Q: The target is bacterial small ribosomal subunit protein uS11.

Target sequence: MTKKGKVRKNVVRGIAHVRATQNNTIVTVTDMNGETLAWDSAGTIGFKGARKSTPFAATRAGESAGQKVRKLGMSEIEVRIRGSGSGRESAVNGLVSTGLRVTAIEDHTPVPHNGCRPPKRRRV

Starting minibinder: PVFPDSDEAMRILVRSLRDDPGRVEELIREAAAQLGQDVDYLREMVIITFEPFEEVRREAARHT

A: All structures and effects on binding here are a prediction model's presumably reasonable guesses, not measurements.

Q: The first mutant is Ser6Lys+Thr49Gln. The binder's Ser6 rests on target Trp39 and hydrogen-bonds to it through the backbone, while Thr49 touches target Thr28. What happens?

A: The pair is predicted to strengthen binding and is carried forward. Lys6 adds a salt bridge to target Asp40 and contact with Thr44, despite nearby Lys68. Gln49 hydrogen-bonds to target Thr28 and reaches Trp39. Either longer side chain could be responsible.

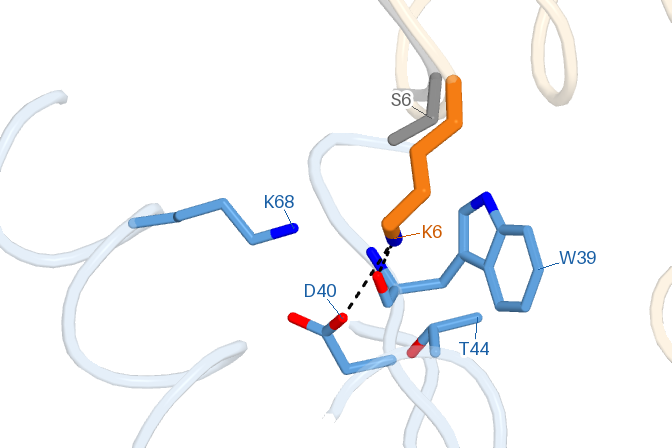
Ser6Lys beside target Trp39, Asp40, Thr44 and Lys68, with the old side chain gray, the new one orange and target residues blue. These views use one predicted model apiece and draw its polar contacts as dashes; the description keeps to bonds found in a majority of the models.

Q: What about Lys6Arg+Tyr41Gln? Lys6 pairs with target Asp40, and Tyr41 hydrogen-bonds to target Ser41.

A: By the model, this is less likely to bind than the best design so far. Arg6 keeps the salt bridge but loses packing against target Trp39 and Thr44, and Gln41 finds no lasting partner. Either loss may matter.

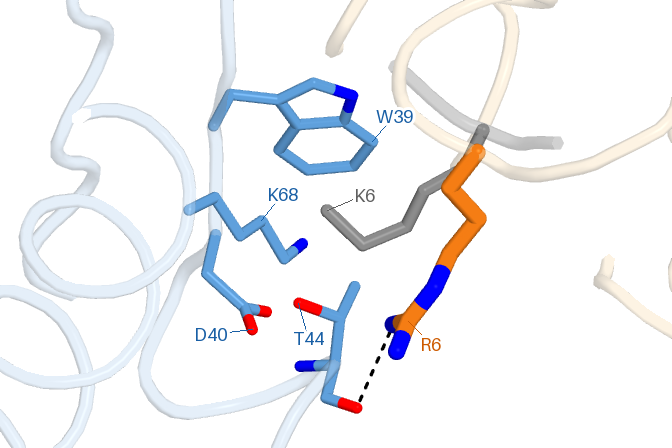
Lys6Arg near target Trp39, Asp40 and Thr44.

Q: And Asp7Lys+Arg15Lys? Asp7 forms a salt bridge with target Lys68 and a hydrogen bond to Trp39's backbone. Arg15 pairs with target Glu35.

A: This is predicted to weaken binding greatly, and the binder cannot be placed reliably. A positive charge facing target Lys68 is the likelier cause, though both replacements may contribute.

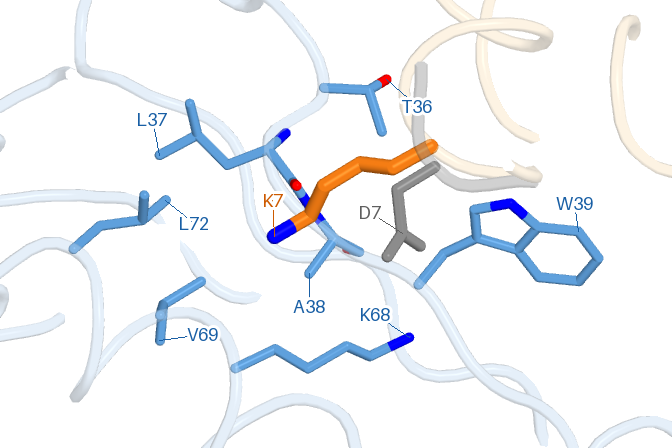
Asp7Lys laid onto the earlier design's pose, near target Ala38, Trp39 and Lys68.

Q: Lys6Tyr+Val56Gln changes the lysine beside target Asp40 and a valine lying against target Ile15, Asn33 and Gly34. How does it fare?

A: It is far less likely to bind, by the model, which finds no convincing arrangement. Tyrosine cannot form the salt bridge, and polar glutamine may suit target Ile15 poorly.

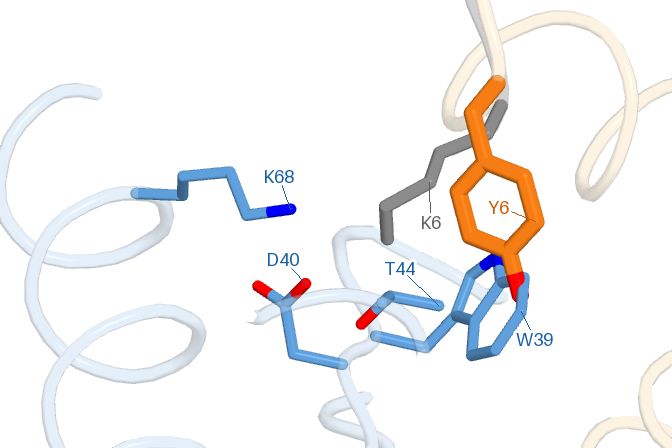
Lys6Tyr overlaid on the earlier design's pose, near target Trp39 and Asp40.

Q: What of Gln49Phe+Val56Leu? Gln49 hydrogen-bonds to target Thr28, and Val56 sits by target Ile15 and Asn33.

A: These replacements are predicted to weaken binding. Phe49 reaches target Ile26 but gives up the hydrogen bond, while Leu56 trades target Asn33 for His17. Binder Glu55 also loses its salt bridge to target Arg80. Extra hydrophobic bulk apparently fails to repay the polar losses.

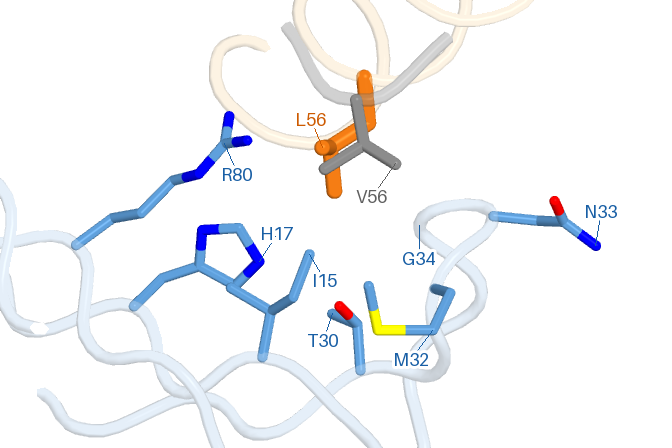
Val56Leu among target Ile15, His17, Asn33 and Gly34.

Q: Next is Gln37Met+Phe53Ser. Gln37, in a binder loop, has no stable target contact, and Phe53, in the third helix, lies on target Gly34.

A: By the model, this mutant is far more likely to bind, and it becomes the best design so far. Met37 settles against target Trp39, and Ser53 hydrogen-bonds to Gly34's backbone. Covering the tryptophan may help, as may having less bulk against the target's loop.

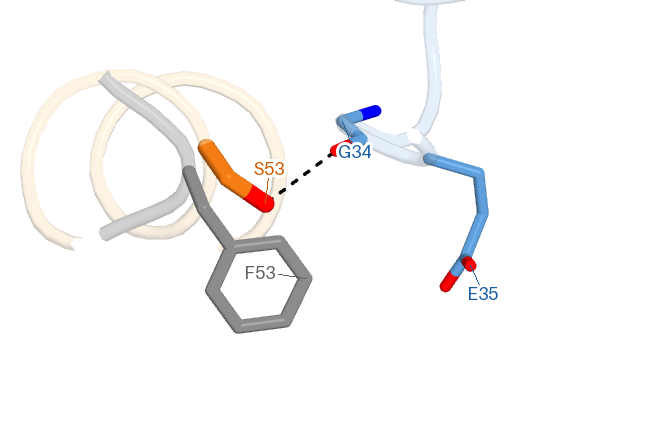
Phe53Ser beside target Gly34 and Glu35.

Q: How about Pro52Ala+Ser53Ala? Pro52 leans on target His17, and Ser53 has that bond to Gly34.

A: The combination is predicted to weaken binding. Ala52 still meets target His17, but Ala53 only grazes Gly34. The cost could lie in losing proline's rigidity or serine's hydrogen bond.

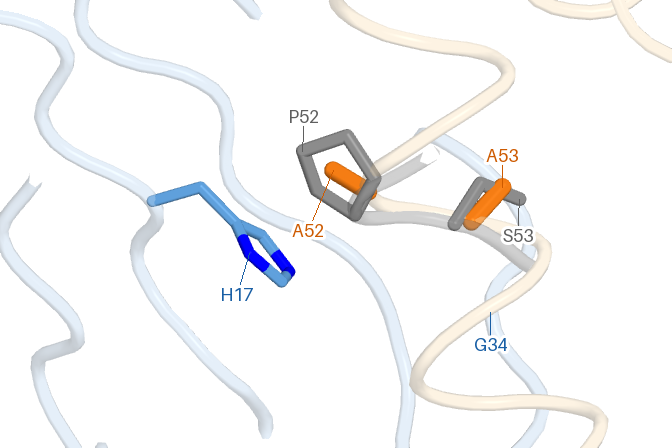
Pro52Ala+Ser53Ala with target His17 and Gly34.

Q: Val2Thr+Pro52Ala changes the same proline by target His17, plus a loop valine without steady target contact. What follows?

A: It is less likely to bind, by the model. Thr2 stays free and Ala52 keeps target His17, while binder Ile48 loses contact with target Ile26. The proline may help position the surrounding helix.

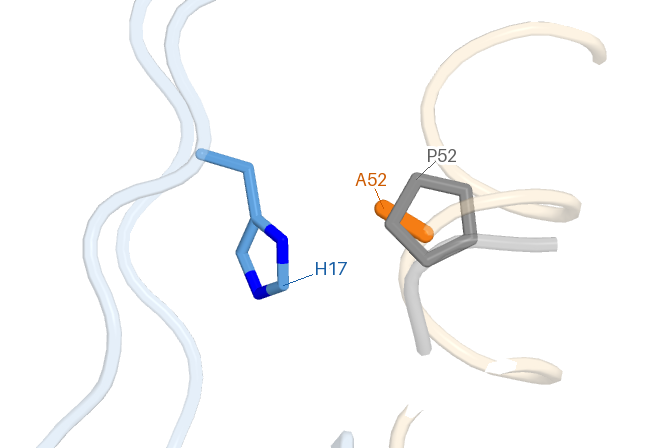
Pro52Ala next to target His17.

Q: And Met10Ser+Arg11Phe, in the first helix? Met10 covers target Thr36 and Trp39, and Arg11 lies along target Glu35 and Thr36.

A: This is predicted to weaken binding sharply, leaving no trustworthy placement. Serine is probably too small to cover the tryptophan, and phenylalanine may fit its polar surroundings badly.

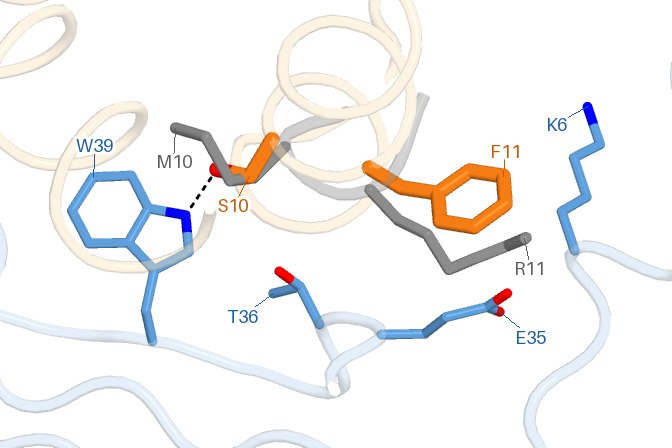
Met10Ser+Arg11Phe near target Glu35, Thr36 and Trp39.

Q: What does Ser53Ala+Thr64Gln do? Ser53 bonds to target Gly34, while Thr64, at the binder's end, has no regular target partner.

A: It is more likely to bind, by the model, and both replacements are kept. Ala53 only brushes target Gly34 and Gln64 stays free, so the contacts don't explain the gain. Serine's hydrogen bond seems dispensable, which points to the proline as the issue in Pro52Ala+Ser53Ala.

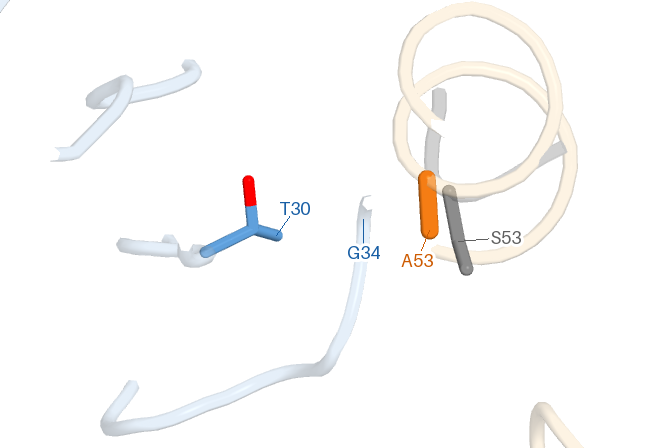
Ser53Ala beside target Thr30 and Gly34.

Q: In Tyr41Gln+Glu55Asp, the tyrosine starts out touching target Ser41 and Thr44, and the glutamate pairs with target Arg82. What is the result?

A: Predicted binding is about unchanged, so the best design so far stands. Asp55 preserves the salt bridge, while Gln41 loses the tyrosine's contacts. That suggests Lys6Arg was the costlier half of Lys6Arg+Tyr41Gln.

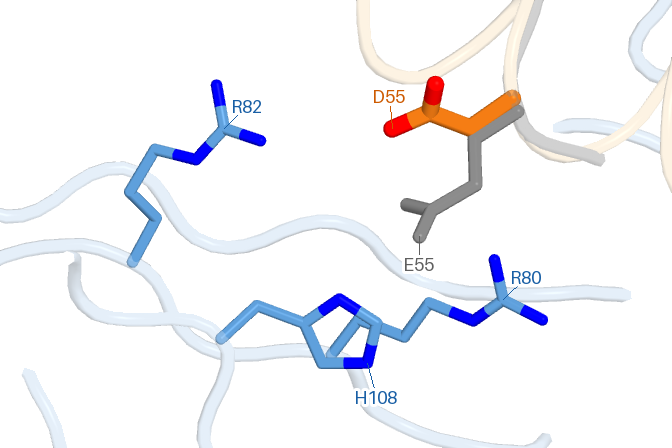
Glu55Asp near target Arg80, Arg82 and His108.

Q: And Pro52Tyr+Arg57Gln? Pro52 now touches target His17 and Arg82, and Arg57 skims target Asn33 and Gly34.

A: Together they are predicted to weaken binding. Tyr52 adds contact with target Thr28, and Gln57 bonds to Asn33's backbone, but binder Gln49 loses its hydrogen bond and Ile48 its contact with target Ile26. The large ring may disturb its neighbors.

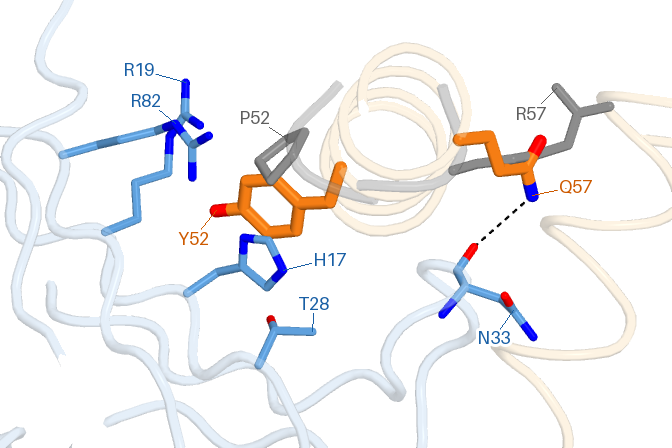
Pro52Tyr+Arg57Gln among target His17, Thr28, Asn33 and Arg82.

Q: What about Glu8Met+Met10Asp? Binder Glu8 pairs with target Arg8, and Met10 rests on target Thr36 and Trp39.

A: By the model, this mutant is far less likely to bind. Met8 loses the salt bridge. Asp10 keeps both neighbors and even hydrogen-bonds to target Thr36, but burying a charge against tryptophan is probably costly.

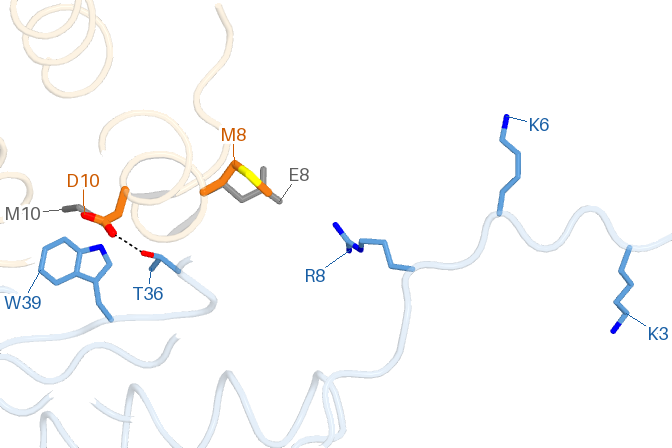
Glu8Met+Met10Asp near target Arg8, Thr36 and Trp39.

Q: Gln49Asn+Pro52Ala alters the glutamine on target Thr28 and Trp39, and the proline on target His17 and Arg82. How does it compare?

A: It is predicted to weaken binding. The shorter Asn49 holds target Thr28 but misses Trp39, and Ala52 misses Arg82. Since Pro52Ala appears in other setbacks, asparagine's share is unclear.

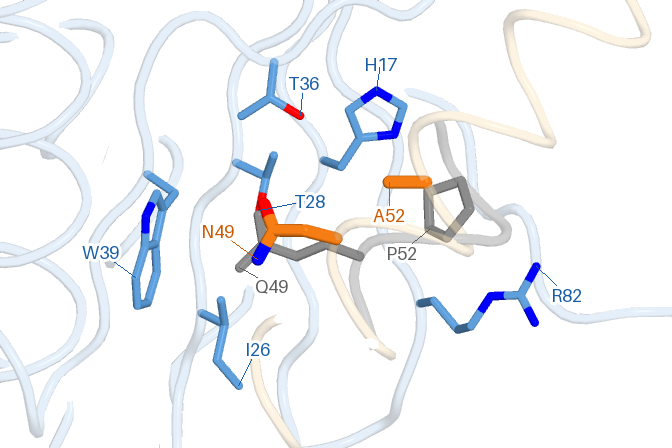
Gln49Asn+Pro52Ala with target His17, Thr28, Trp39 and Arg82.

Q: And Glu8Asp+Pro52Ala, changing that proline along with the partner of target Arg8?

A: This too is less likely to bind, by the model. Asp8 loses the salt bridge, perhaps for lack of reach, and Ala52 again loses target Arg82.

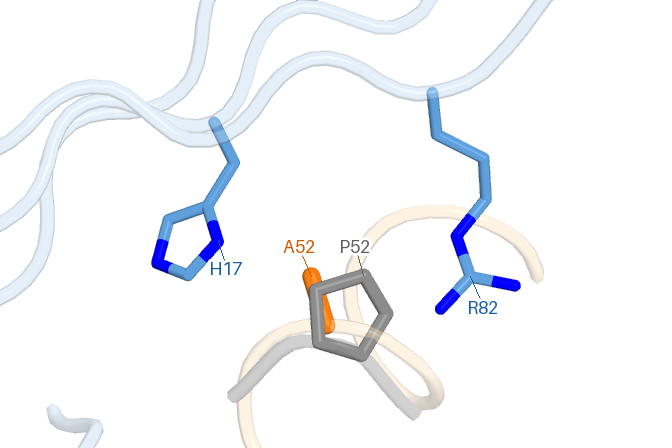
Pro52Ala beside target His17 and Arg82.

Q: What happens with Asp7Met+Arg15Asn? The old residues pair with target Lys68 and Glu35, respectively.

A: The replacements are predicted to weaken binding greatly. Met7 shifts to target Thr36 and Leu37, and Asn15 makes no lasting contact. The new packing probably cannot replace the salt bridges and the bond to target Trp39's backbone.

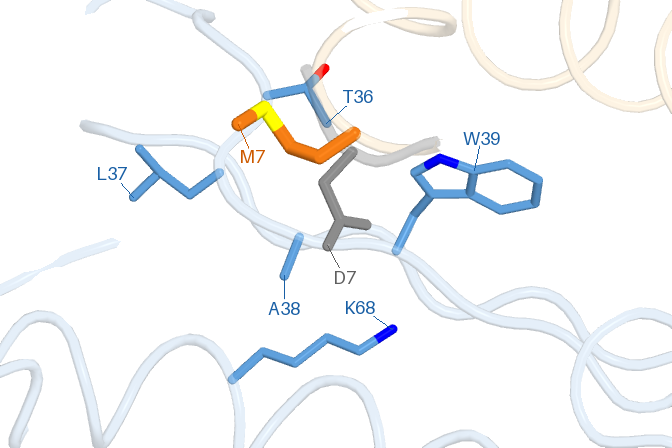
Asp7Met among target Thr36, Leu37, Trp39 and Lys68.

Q: How about Asp7Leu+Met45Gln? Asp7 holds target Lys68 and Trp39, while Met45 lies against target Ile26 and Trp39.

A: It is far less likely to bind, by the model, and its position is uncertain. Leucine cannot make aspartate's polar bonds, and glutamine presumably suits the hydrophobic patch less than methionine does.

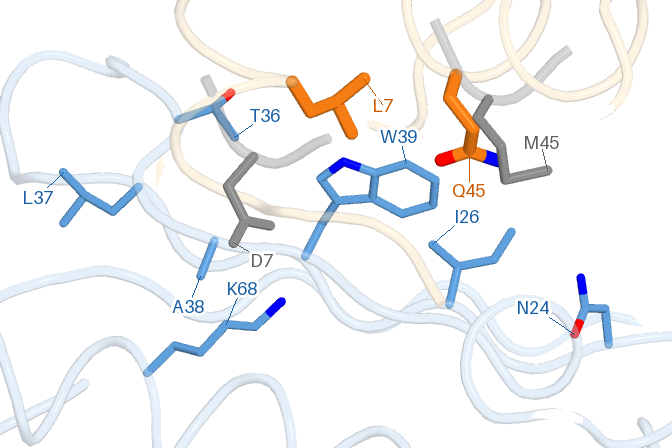
Asp7Leu+Met45Gln laid onto the earlier design's pose, near target Ile26, Trp39 and Lys68.

Q: And Arg11Gln+Glu59Ala? Arg11 touches target Glu35 and Thr36, and Glu59 pairs with target Arg80.

A: Predicted binding stays about the same, and the mutant is not kept. Gln11 bonds to target Thr36's backbone, while Ala59 loses the salt bridge. That bridge may matter little, or the effects may cancel.

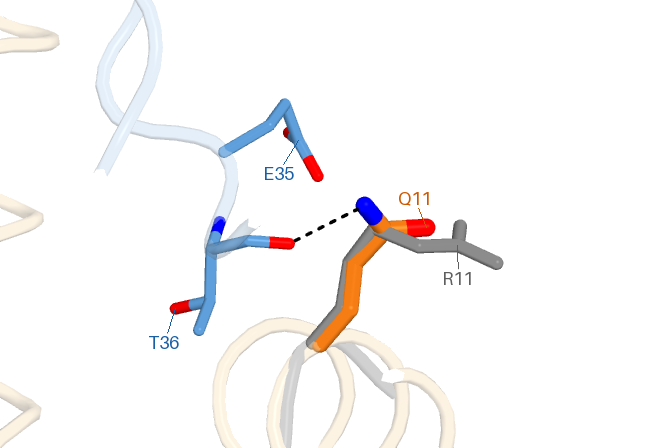
Arg11Gln beside target Glu35 and Thr36.

Q: Which design is best overall?

A: The one carrying Ser6Lys+Gln37Met+Thr49Gln+Phe53Ala+Thr64Gln, which by the model is far more likely to bind than the start.

Its sequence: PVFPDKDEAMRILVRSLRDDPGRVEELIREAAAQLGMDVDYLREMVIIQFEPAEEVRREAARHQ

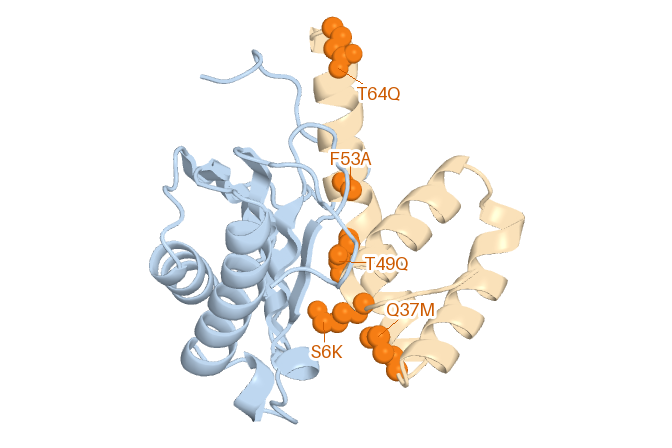
The final complex, with the target pale blue, the binder pale orange and side chains that differ from the start as orange spheres.

Q: What does this target want from a binder?

A: The predictions favor hydrophobic cover for target Trp39, supplied by binder Met10, Met37 and Met45, with matched charges around it: binder Lys6 for target Asp40, Asp7 for Lys68, Glu8 for Arg8 and Arg15 for Glu35. Along the binder's third helix, they favor Gln49 spanning target Thr28 and Trp39, Pro52 against target His17 and Arg82, a small residue at 53 and compact Val56 by target Ile15. Binder positions 11, 41, 55 and 59 tolerate some change.

The predictions disfavor mutants that remove Asp7's charge, put a small polar or acidic residue at 10, or replace Lys6, Pro52 or Val56. Because the replacements come in pairs, each single-position preference remains an inference.